Substitutions in an antibody Fv against a Moheibacter NlpE domain protein

The target was an NlpE N-terminal domain-containing protein from Moheibacter, and the sequence used may be just one domain of it.

Target sequence: MKILYFMLLLSSISFAQKQISLEEIPQNFDKKVTICDKIYGSYIIKSNGMTLLNVGKSYPDNPLTLAIFEKDLKNFSYIPADFLPEKSFCVTGKLILYKDKPEIILKSEKDIQIIENSQK

Starting Fv: VH: EVQLVESGGGLVQPGGSLRLSCAASGFTFSRYAMHWVRQAPGKGLEWVASISPKWRYTSYADSVKGRFTISADTSKNTAYLQMNSLRAEDTAVYYCARDRPGTTPETEYDTDLDYWGQGTLVTVSS VL: DIQMTQSPSSLSASVGDRVTITCRASQSGYNELAWYQQKPGKAPKLLIYSTSSLQSGVPSRFSGSRSGTDFTLTISSLQPEDFATYYCQQSDPGGRYTFGQGTKVEIK

Modelled complex:
């Protein structure tokens, strides 16, 4: 009951509580996950004011989008579309799929942690 | 020309099952989310279910969850609705519709069912 | 879930009248809003997508607009062929679609 038992315990917690990579997104829809990566660009939808942040790659190749409803922008001390591009970060939230587009919705800046020492 | 043709409706007893089909033509089926929307006699539109084109991610209205299953077969350009444990309140015309994909950041989150079939009637009665 | 409250439930108007139908979302728009027209015995037809964009083939007398969580369909000069029921529709973050309950427009 040593290394093998410990390895099995680690594998059993991967869905509920672990950080995942962008490549693991398809196995984790509808789960609360933590993802750490870089924001490559942003867009504000003109008709409804929703902010979109492209994770991992630039639009349209980004494997993940962070979305912020216009009503929740007041919960950020900065303008997310201006501030977050080029930042490294970790986000925790429910991974959802909208029309084959993986995303996590942010409600406040508490949902995202900026990594200040990142070179990228 | 884009066409969606529903079939498989009919009369069924409460507790019964029925499978609806939506045959699609005139577009690249594998690029569109497919939806079922129903309308009870004299009532409004009620969304029932959807299936995404790439990952086959399914969503259901609470009123049908656990009883209905949406699926698609891209080799036949056909979407399906398997309806089990049917109830009188499931009596409706069932439409299939396609969901137009966005092509720009501005349009990625549009909600538009741009083509609809003519519907198939499901009657659940003893 | 997004709740859509559509008003009025019905209206009567004369040819040439300006008609306004409102749809209120229970929270700020996650997605754009679409408007559909349905004539008796027919499938619904998309009129407006992206809140304000006209679908191909839709007359320019139809327009859509937004103010906050209030969405409006306007028919600038009602025509006899506009007798129909109109529905608004949005989706929530889970990809569920919600229709308003409909507005029946009757020509006097």

The site combined strand residues, including Y43, I45, L97, Y98 and E103, with loop residues such as F29, Y59, F69, K99 and D100. Antibody residues are marked HC (heavy chain) or LC (light chain), and unmarked residues belong to the target. Numbering is sequential along each chain. All structures and outcomes here were computed, and none was measured in an experiment.

Each variant was made from, and compared with, the current lead, which at first was the starting Fv.

1. HC W55->H, HC P105->V and HC Y109->V together had a strongly negative predicted effect. In the lead, HC W55 lay against P26, F29, L97 and P102, HC P105 against Y43 and Y59, and HC Y109 against M50, L52 and Y98. Shrinking two aromatic side chains and removing a rigid proline may have cost too much fit at once, but the variant could not be placed reliably on the target.

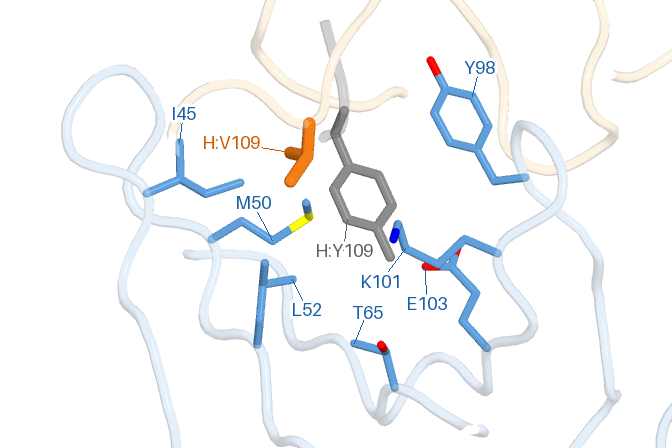
HC Y109->V is overlaid on the earlier pose near M50, L52 and Y98, with the old side chain gray, the new one orange and target residues blue. Each close-up shows one of several predicted models, with close polar atoms joined by dashes; the text goes by what most predictions agree on, which may be fewer bonds.

2. The combination of HC W55->F, HC Y57->S and HC D99->S was predicted to be severely damaging. It reduced the rings covering L97 and removed the groups that had hydrogen-bonded to D30 and formed a salt bridge with K99. No dependable model of the complex emerged, so the new contacts were unknown.

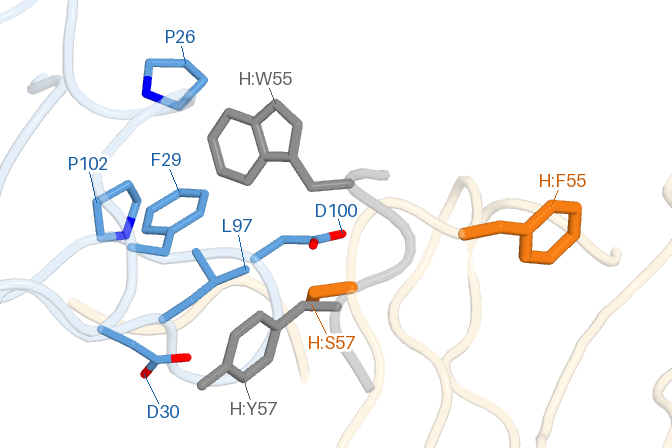
HC W55->F and HC Y57->S are overlaid on the earlier pose beside F29, D30 and L97.

3. For HC Y57->Q, LC Y30->D and LC S91->L, the predicted effect was negative. The glutamine kept L97 but lost D30, and the leucine touched Y98 and K99. The aspartate reached N48 and kept F69, but gave up the tyrosine's contacts with M50 and Y98 and its hydrogen bond to E103. A short acid probably suited this greasy patch with a nearby carboxylate poorly, although its share of the loss was not isolated.

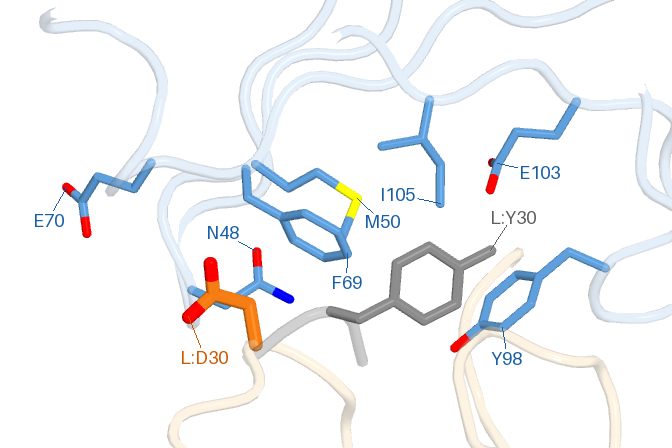
LC Y30->D is shown with N48, M50, F69, Y98 and E103.

4. HC A33->V, in CDR-H1, was predicted to be advantageous. Alanine had made no lasting contact, whereas valine rested against K99. Lysine has a long hydrocarbon stem, which the extra methyl groups plausibly helped to bury. Although HC Y109 lost touch with K101, this variant became the current lead.

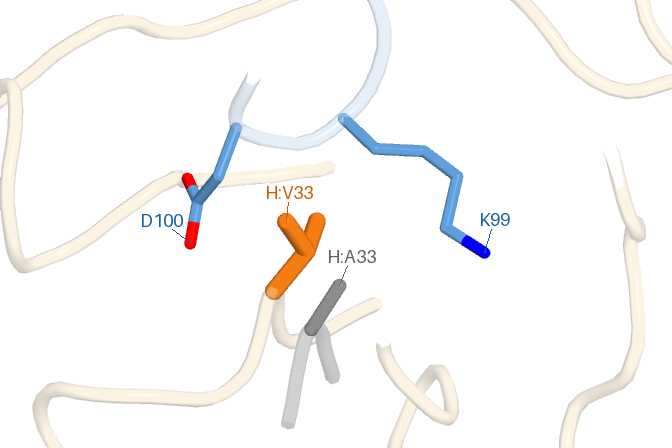
HC A33->V is shown next to K99 and D100.

5. Combining HC E106->R, HC Y109->I and HC T111->I in CDR-H3 gave a negative predicted effect. The arginine left the glutamate's partner Y43 and formed a salt bridge with E103, while neither isoleucine held a consistent contact. The Fv shifted, gaining new bonds to K99 but losing those residues' earlier support from HC V33 and HC R100 at that lysine. The added salt bridges apparently did not make up for the disrupted fit.

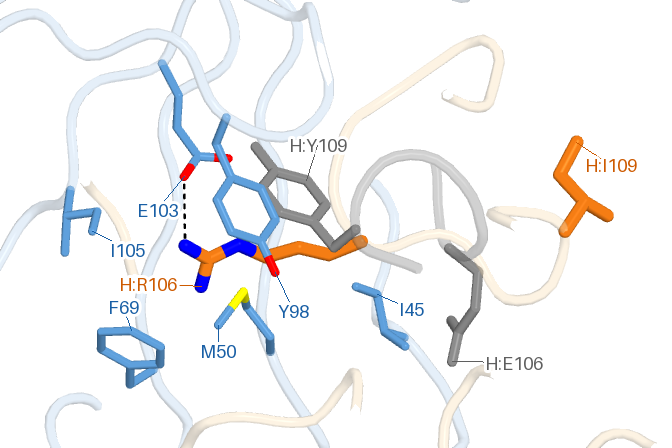
HC E106->R and HC Y109->I are shown near I45, Y98 and E103, with the old binder overlaid on the new pose.

6. On its own, HC P101->Y was predicted to be damaging. The proline had only grazed K99, and the tyrosine found no stable partner. The contacts did not explain the loss, though the proline may have helped hold CDR-H3 in shape.

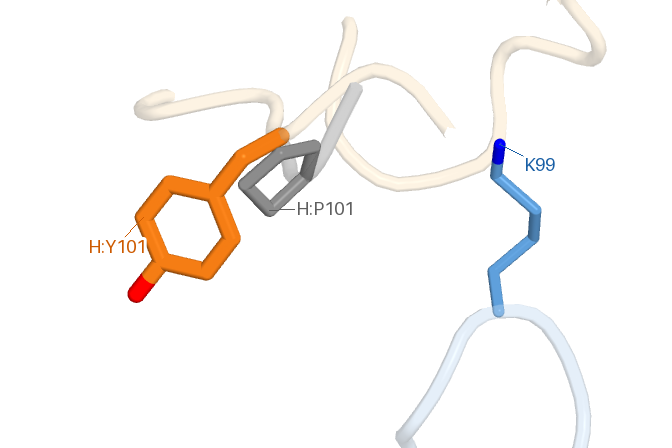
HC P101->Y is shown near K99.

7. HC Y57->F was predicted to be tolerated, with essentially no change, and was not carried forward. The ring still lay against F29, D30 and L97, but without a hydroxyl it could not hydrogen-bond to D30. That bond therefore seemed to contribute little.

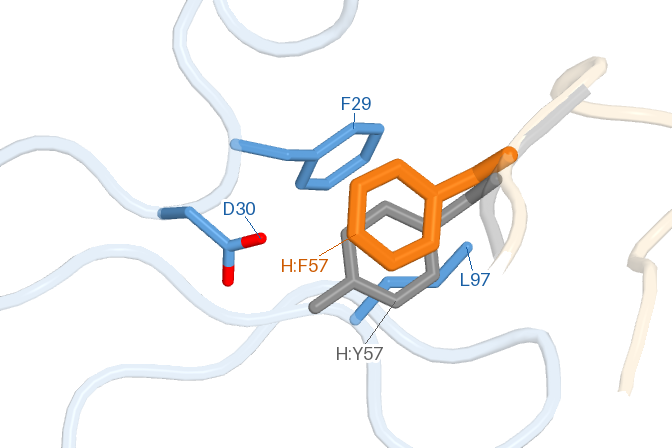
HC Y57->F is shown with F29, D30 and L97.

8. The predicted effect of HC K54->G was negative. In the current lead this CDR-H2 lysine only brushed D100, and glycine made no persistent contact. So little was lost directly that other causes seemed likely, such as a more flexible loop or the removal of positive charge near an acidic target residue.

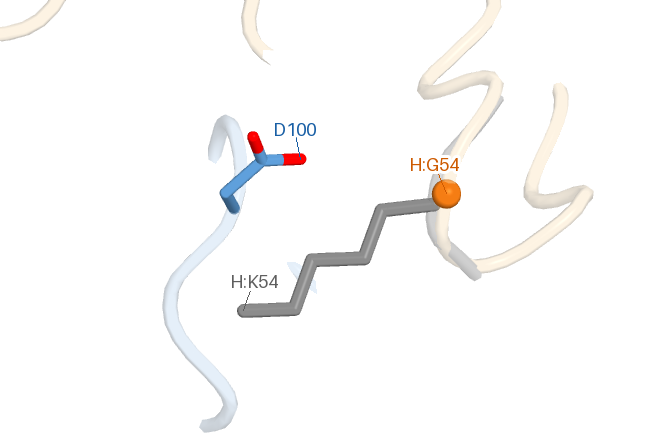
HC K54->G is shown near D100.

9. A variant with HC Y109->M, LC P93->M and LC G95->Y was predicted to be damaging. The new CDR-L3 side chains reached further along the target, touching I96 through K99. However, the HC methionine lacked the tyrosine's contacts with L52 and E103, LC Y30 lost Y98 and its hydrogen bond to E103, and HC V33 left K99. The added bulk may have displaced existing interactions.

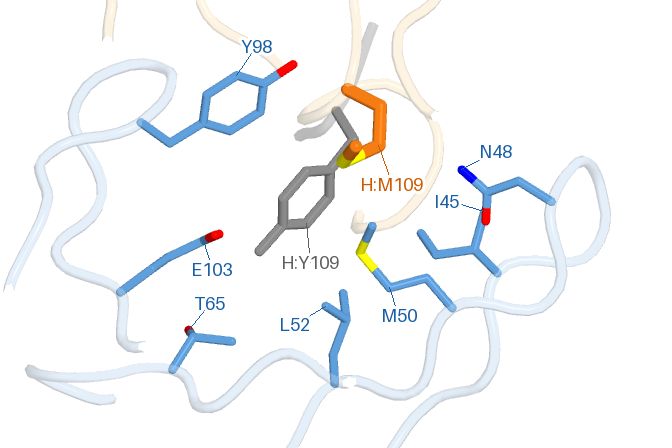
HC Y109->M is shown with I45, M50, L52, Y98 and E103.

10. Pairing HC E106->L with LC S91->V had a strongly negative predicted effect. The glutamate had hydrogen-bonded to Y43 and lain against I45, while leucine hardly reached either. Valine stayed against Y98 but lacked the serine's hydrogen bond, and HC V33 lost K99. Both substitutions removed a polar partner for a target tyrosine, which may explain the result.

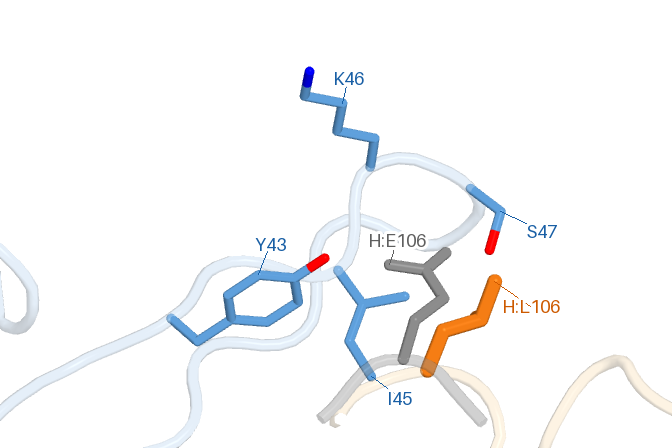
HC E106->L is shown with Y43, I45, K46 and S47.

11. HC G102->S, HC E106->W and LC Y30->D were together predicted to be highly damaging. The serine, like the glycine, made only glancing contact. Tryptophan covered Y43 and I45 without the hydrogen bond, and the aspartate kept only F69 from the tyrosine's patch. HC E108 also parted from Y59, and HC V33 from K99, suggesting that the disturbance spread across the interface.

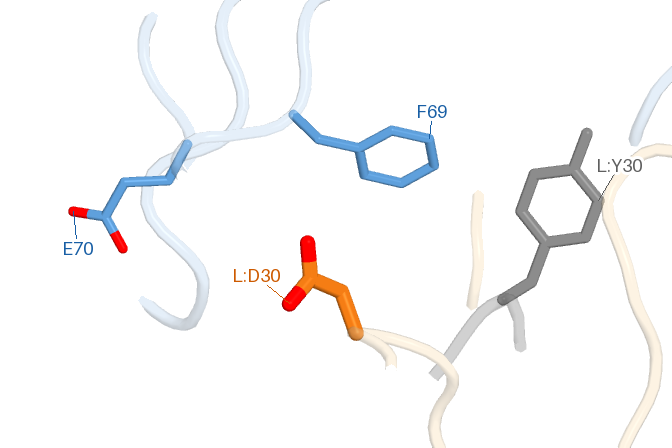
LC Y30->D is shown near F69 and E70, with the old binder overlaid on the new pose.

12. With HC Y57->W and HC P105->W, the predicted effect was negative. The first tryptophan kept F29 and L97 but lost D30. The second extended the proline's contact with Y43 and Y59 to S42, L52 and N54, while HC V33 lost K99. A broader footprint did not help, perhaps because the large rings altered how the loops sat.

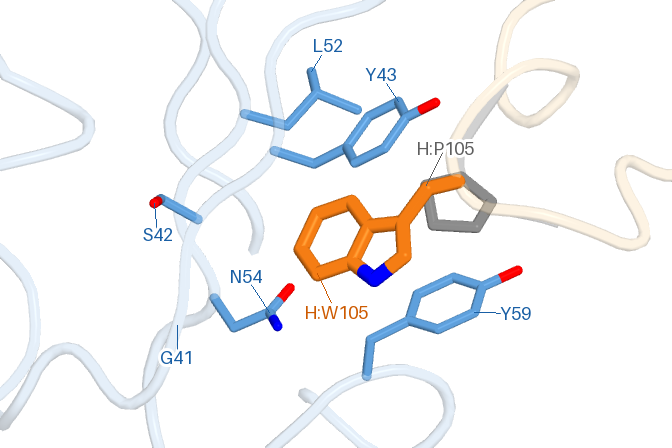
HC P105->W is shown with S42, Y43, L52, N54 and Y59.

13. HC R100->P, HC E106->F and HC T111->Q gave a strongly negative predicted effect. Proline preserved the backbone hydrogen bond to K99, and glutamine gained a hydrogen bond to Y98. Phenylalanine lay against Y43 and I45 but could not replace the glutamate's bond to Y43. That loss recurred in every variant replacing HC E106, making it a likely contributor, though the proline could also have strained the loop.

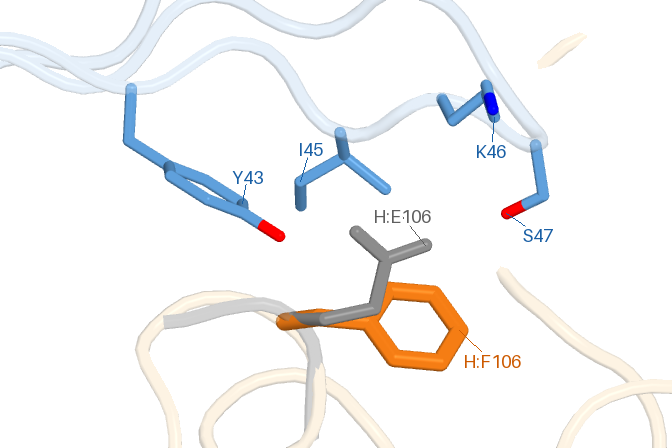
HC E106->F is shown with Y43, I45, K46 and S47.

14. The single substitution HC Y109->Q was predicted to be tolerated, and the current lead stayed as it was. Glutamine kept I45 and L52 and made a backbone hydrogen bond to Y98, but gave up M50 and E103. HC V33 lost K99, and HC T104 lost its bond to Y59. The contacts did not explain the neutral result, which cautioned against blaming earlier losses on this tyrosine or the HC V33 contact alone.

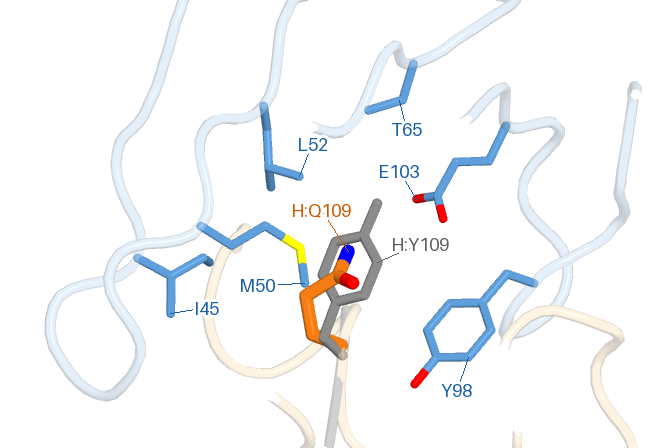
HC Y109->Q is shown with I45, M50, L52, Y98 and E103.

15. For HC S52->P, HC Y57->K and HC T111->S, the predicted effect was positive. Lysine kept the contacts with F29 and L97 and replaced the hydrogen bond to D30 with a salt bridge. Proline traded the serine's hydrogen bond for close contact with D100, which HC P53 and HC K54 now also engaged, while HC S111 remained peripheral. Charge pairing and a better-seated CDR-H2 could both have helped, and all three substitutions entered the current lead.

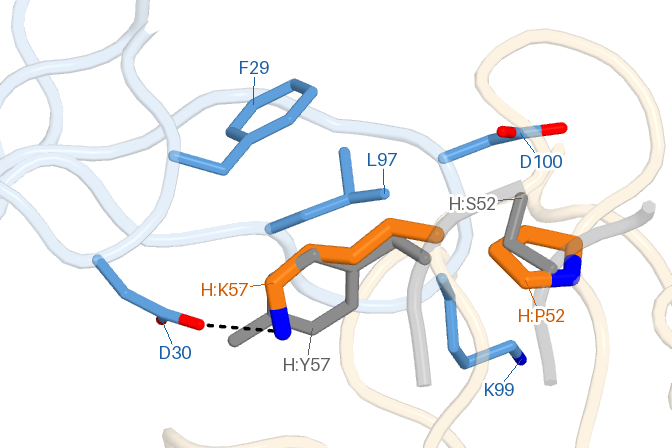
HC Y57->K and HC S52->P are shown with F29, D30, L97 and D100.

16. LC G29->F with LC E32->I, both in CDR-L1, was predicted to be advantageous. Phenylalanine settled against F69, which glycine had scarcely reached, and isoleucine exchanged a hydrogen bond to S47 for contact with N48. HC E106 gained contact with K46 and a hydrogen bond to the S47 backbone, and LC S28 reached K71, although HC W55 lost P102. Burying more nonpolar surface plausibly helped, and both substitutions were kept.

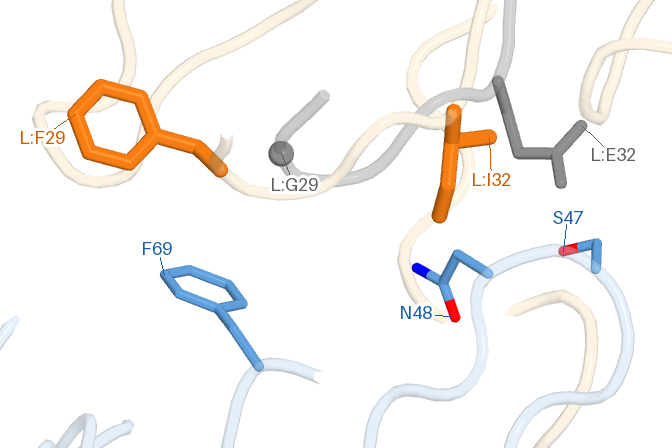
LC E32->I and LC G29->F are shown with S47, N48 and F69.

The best design overall was variant 16, carrying HC A33->V, HC S52->P, HC Y57->K, HC T111->S, LC G29->F and LC E32->I. It was predicted to be far better than the starting Fv, and its interface was modelled with confidence.

Final Fv: VH: EVQLVESGGGLVQPGGSLRLSCAASGFTFSRYVMHWVRQAPGKGLEWVASIPPKWRKTSYADSVKGRFTISADTSKNTAYLQMNSLRAEDTAVYYCARDRPGTTPETEYDSDLDYWGQGTLVTVSS VL: DIQMTQSPSSLSASVGDRVTITCRASQSFYNILAWYQQKPGKAPKLLIYSTSSLQSGVPSRFSGSRSGTDFTLTISSLQPEDFATYYCQQSDPGGRYTFGQGTKVEIK

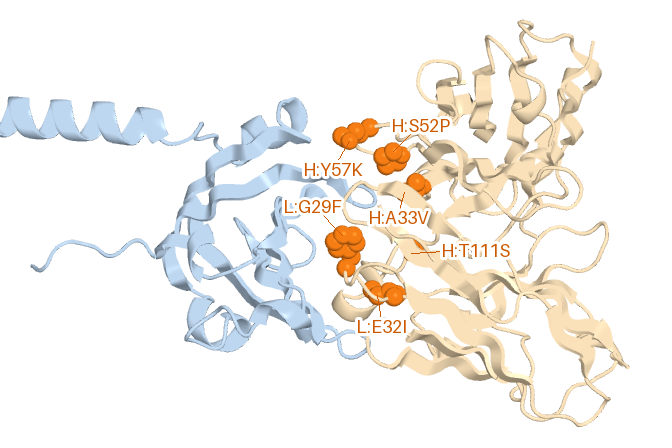
The whole final complex is shown with the target pale blue, the binder pale orange and the side chains that differ from the start as orange spheres.

For this target, the predictions favored enclosing the K99 and D100 loop, with a small branched side chain at HC 33, an acid at HC 99 and the proline-proline-lysine stretch at HC 52 to 54. Beside it, they favored tryptophan at HC 55 over F29 and L97, and lysine at HC 57 to pair with D30. Across the site, they favored glutamate at HC 106 for Y43 and the neighboring backbone, aromatic rings at LC 29 and LC 30 around F69, isoleucine at LC 32 by N48, and serine at LC 91 for Y98. HC 109 accepted either tyrosine or glutamine against I45 and L52.

The predictions argued against replacing HC P101 with tyrosine or HC K54 with glycine, despite their sparse contacts. They also disfavored variants with a hydrophobic or basic residue at HC 106, an acid at LC 30, a smaller ring at HC 55, or extra bulk at HC 105 or in CDR-L3. Among all these preferences, only those at HC 33, 54, 101 and 109 rested on single substitutions, so the others remain inferences from combined changes.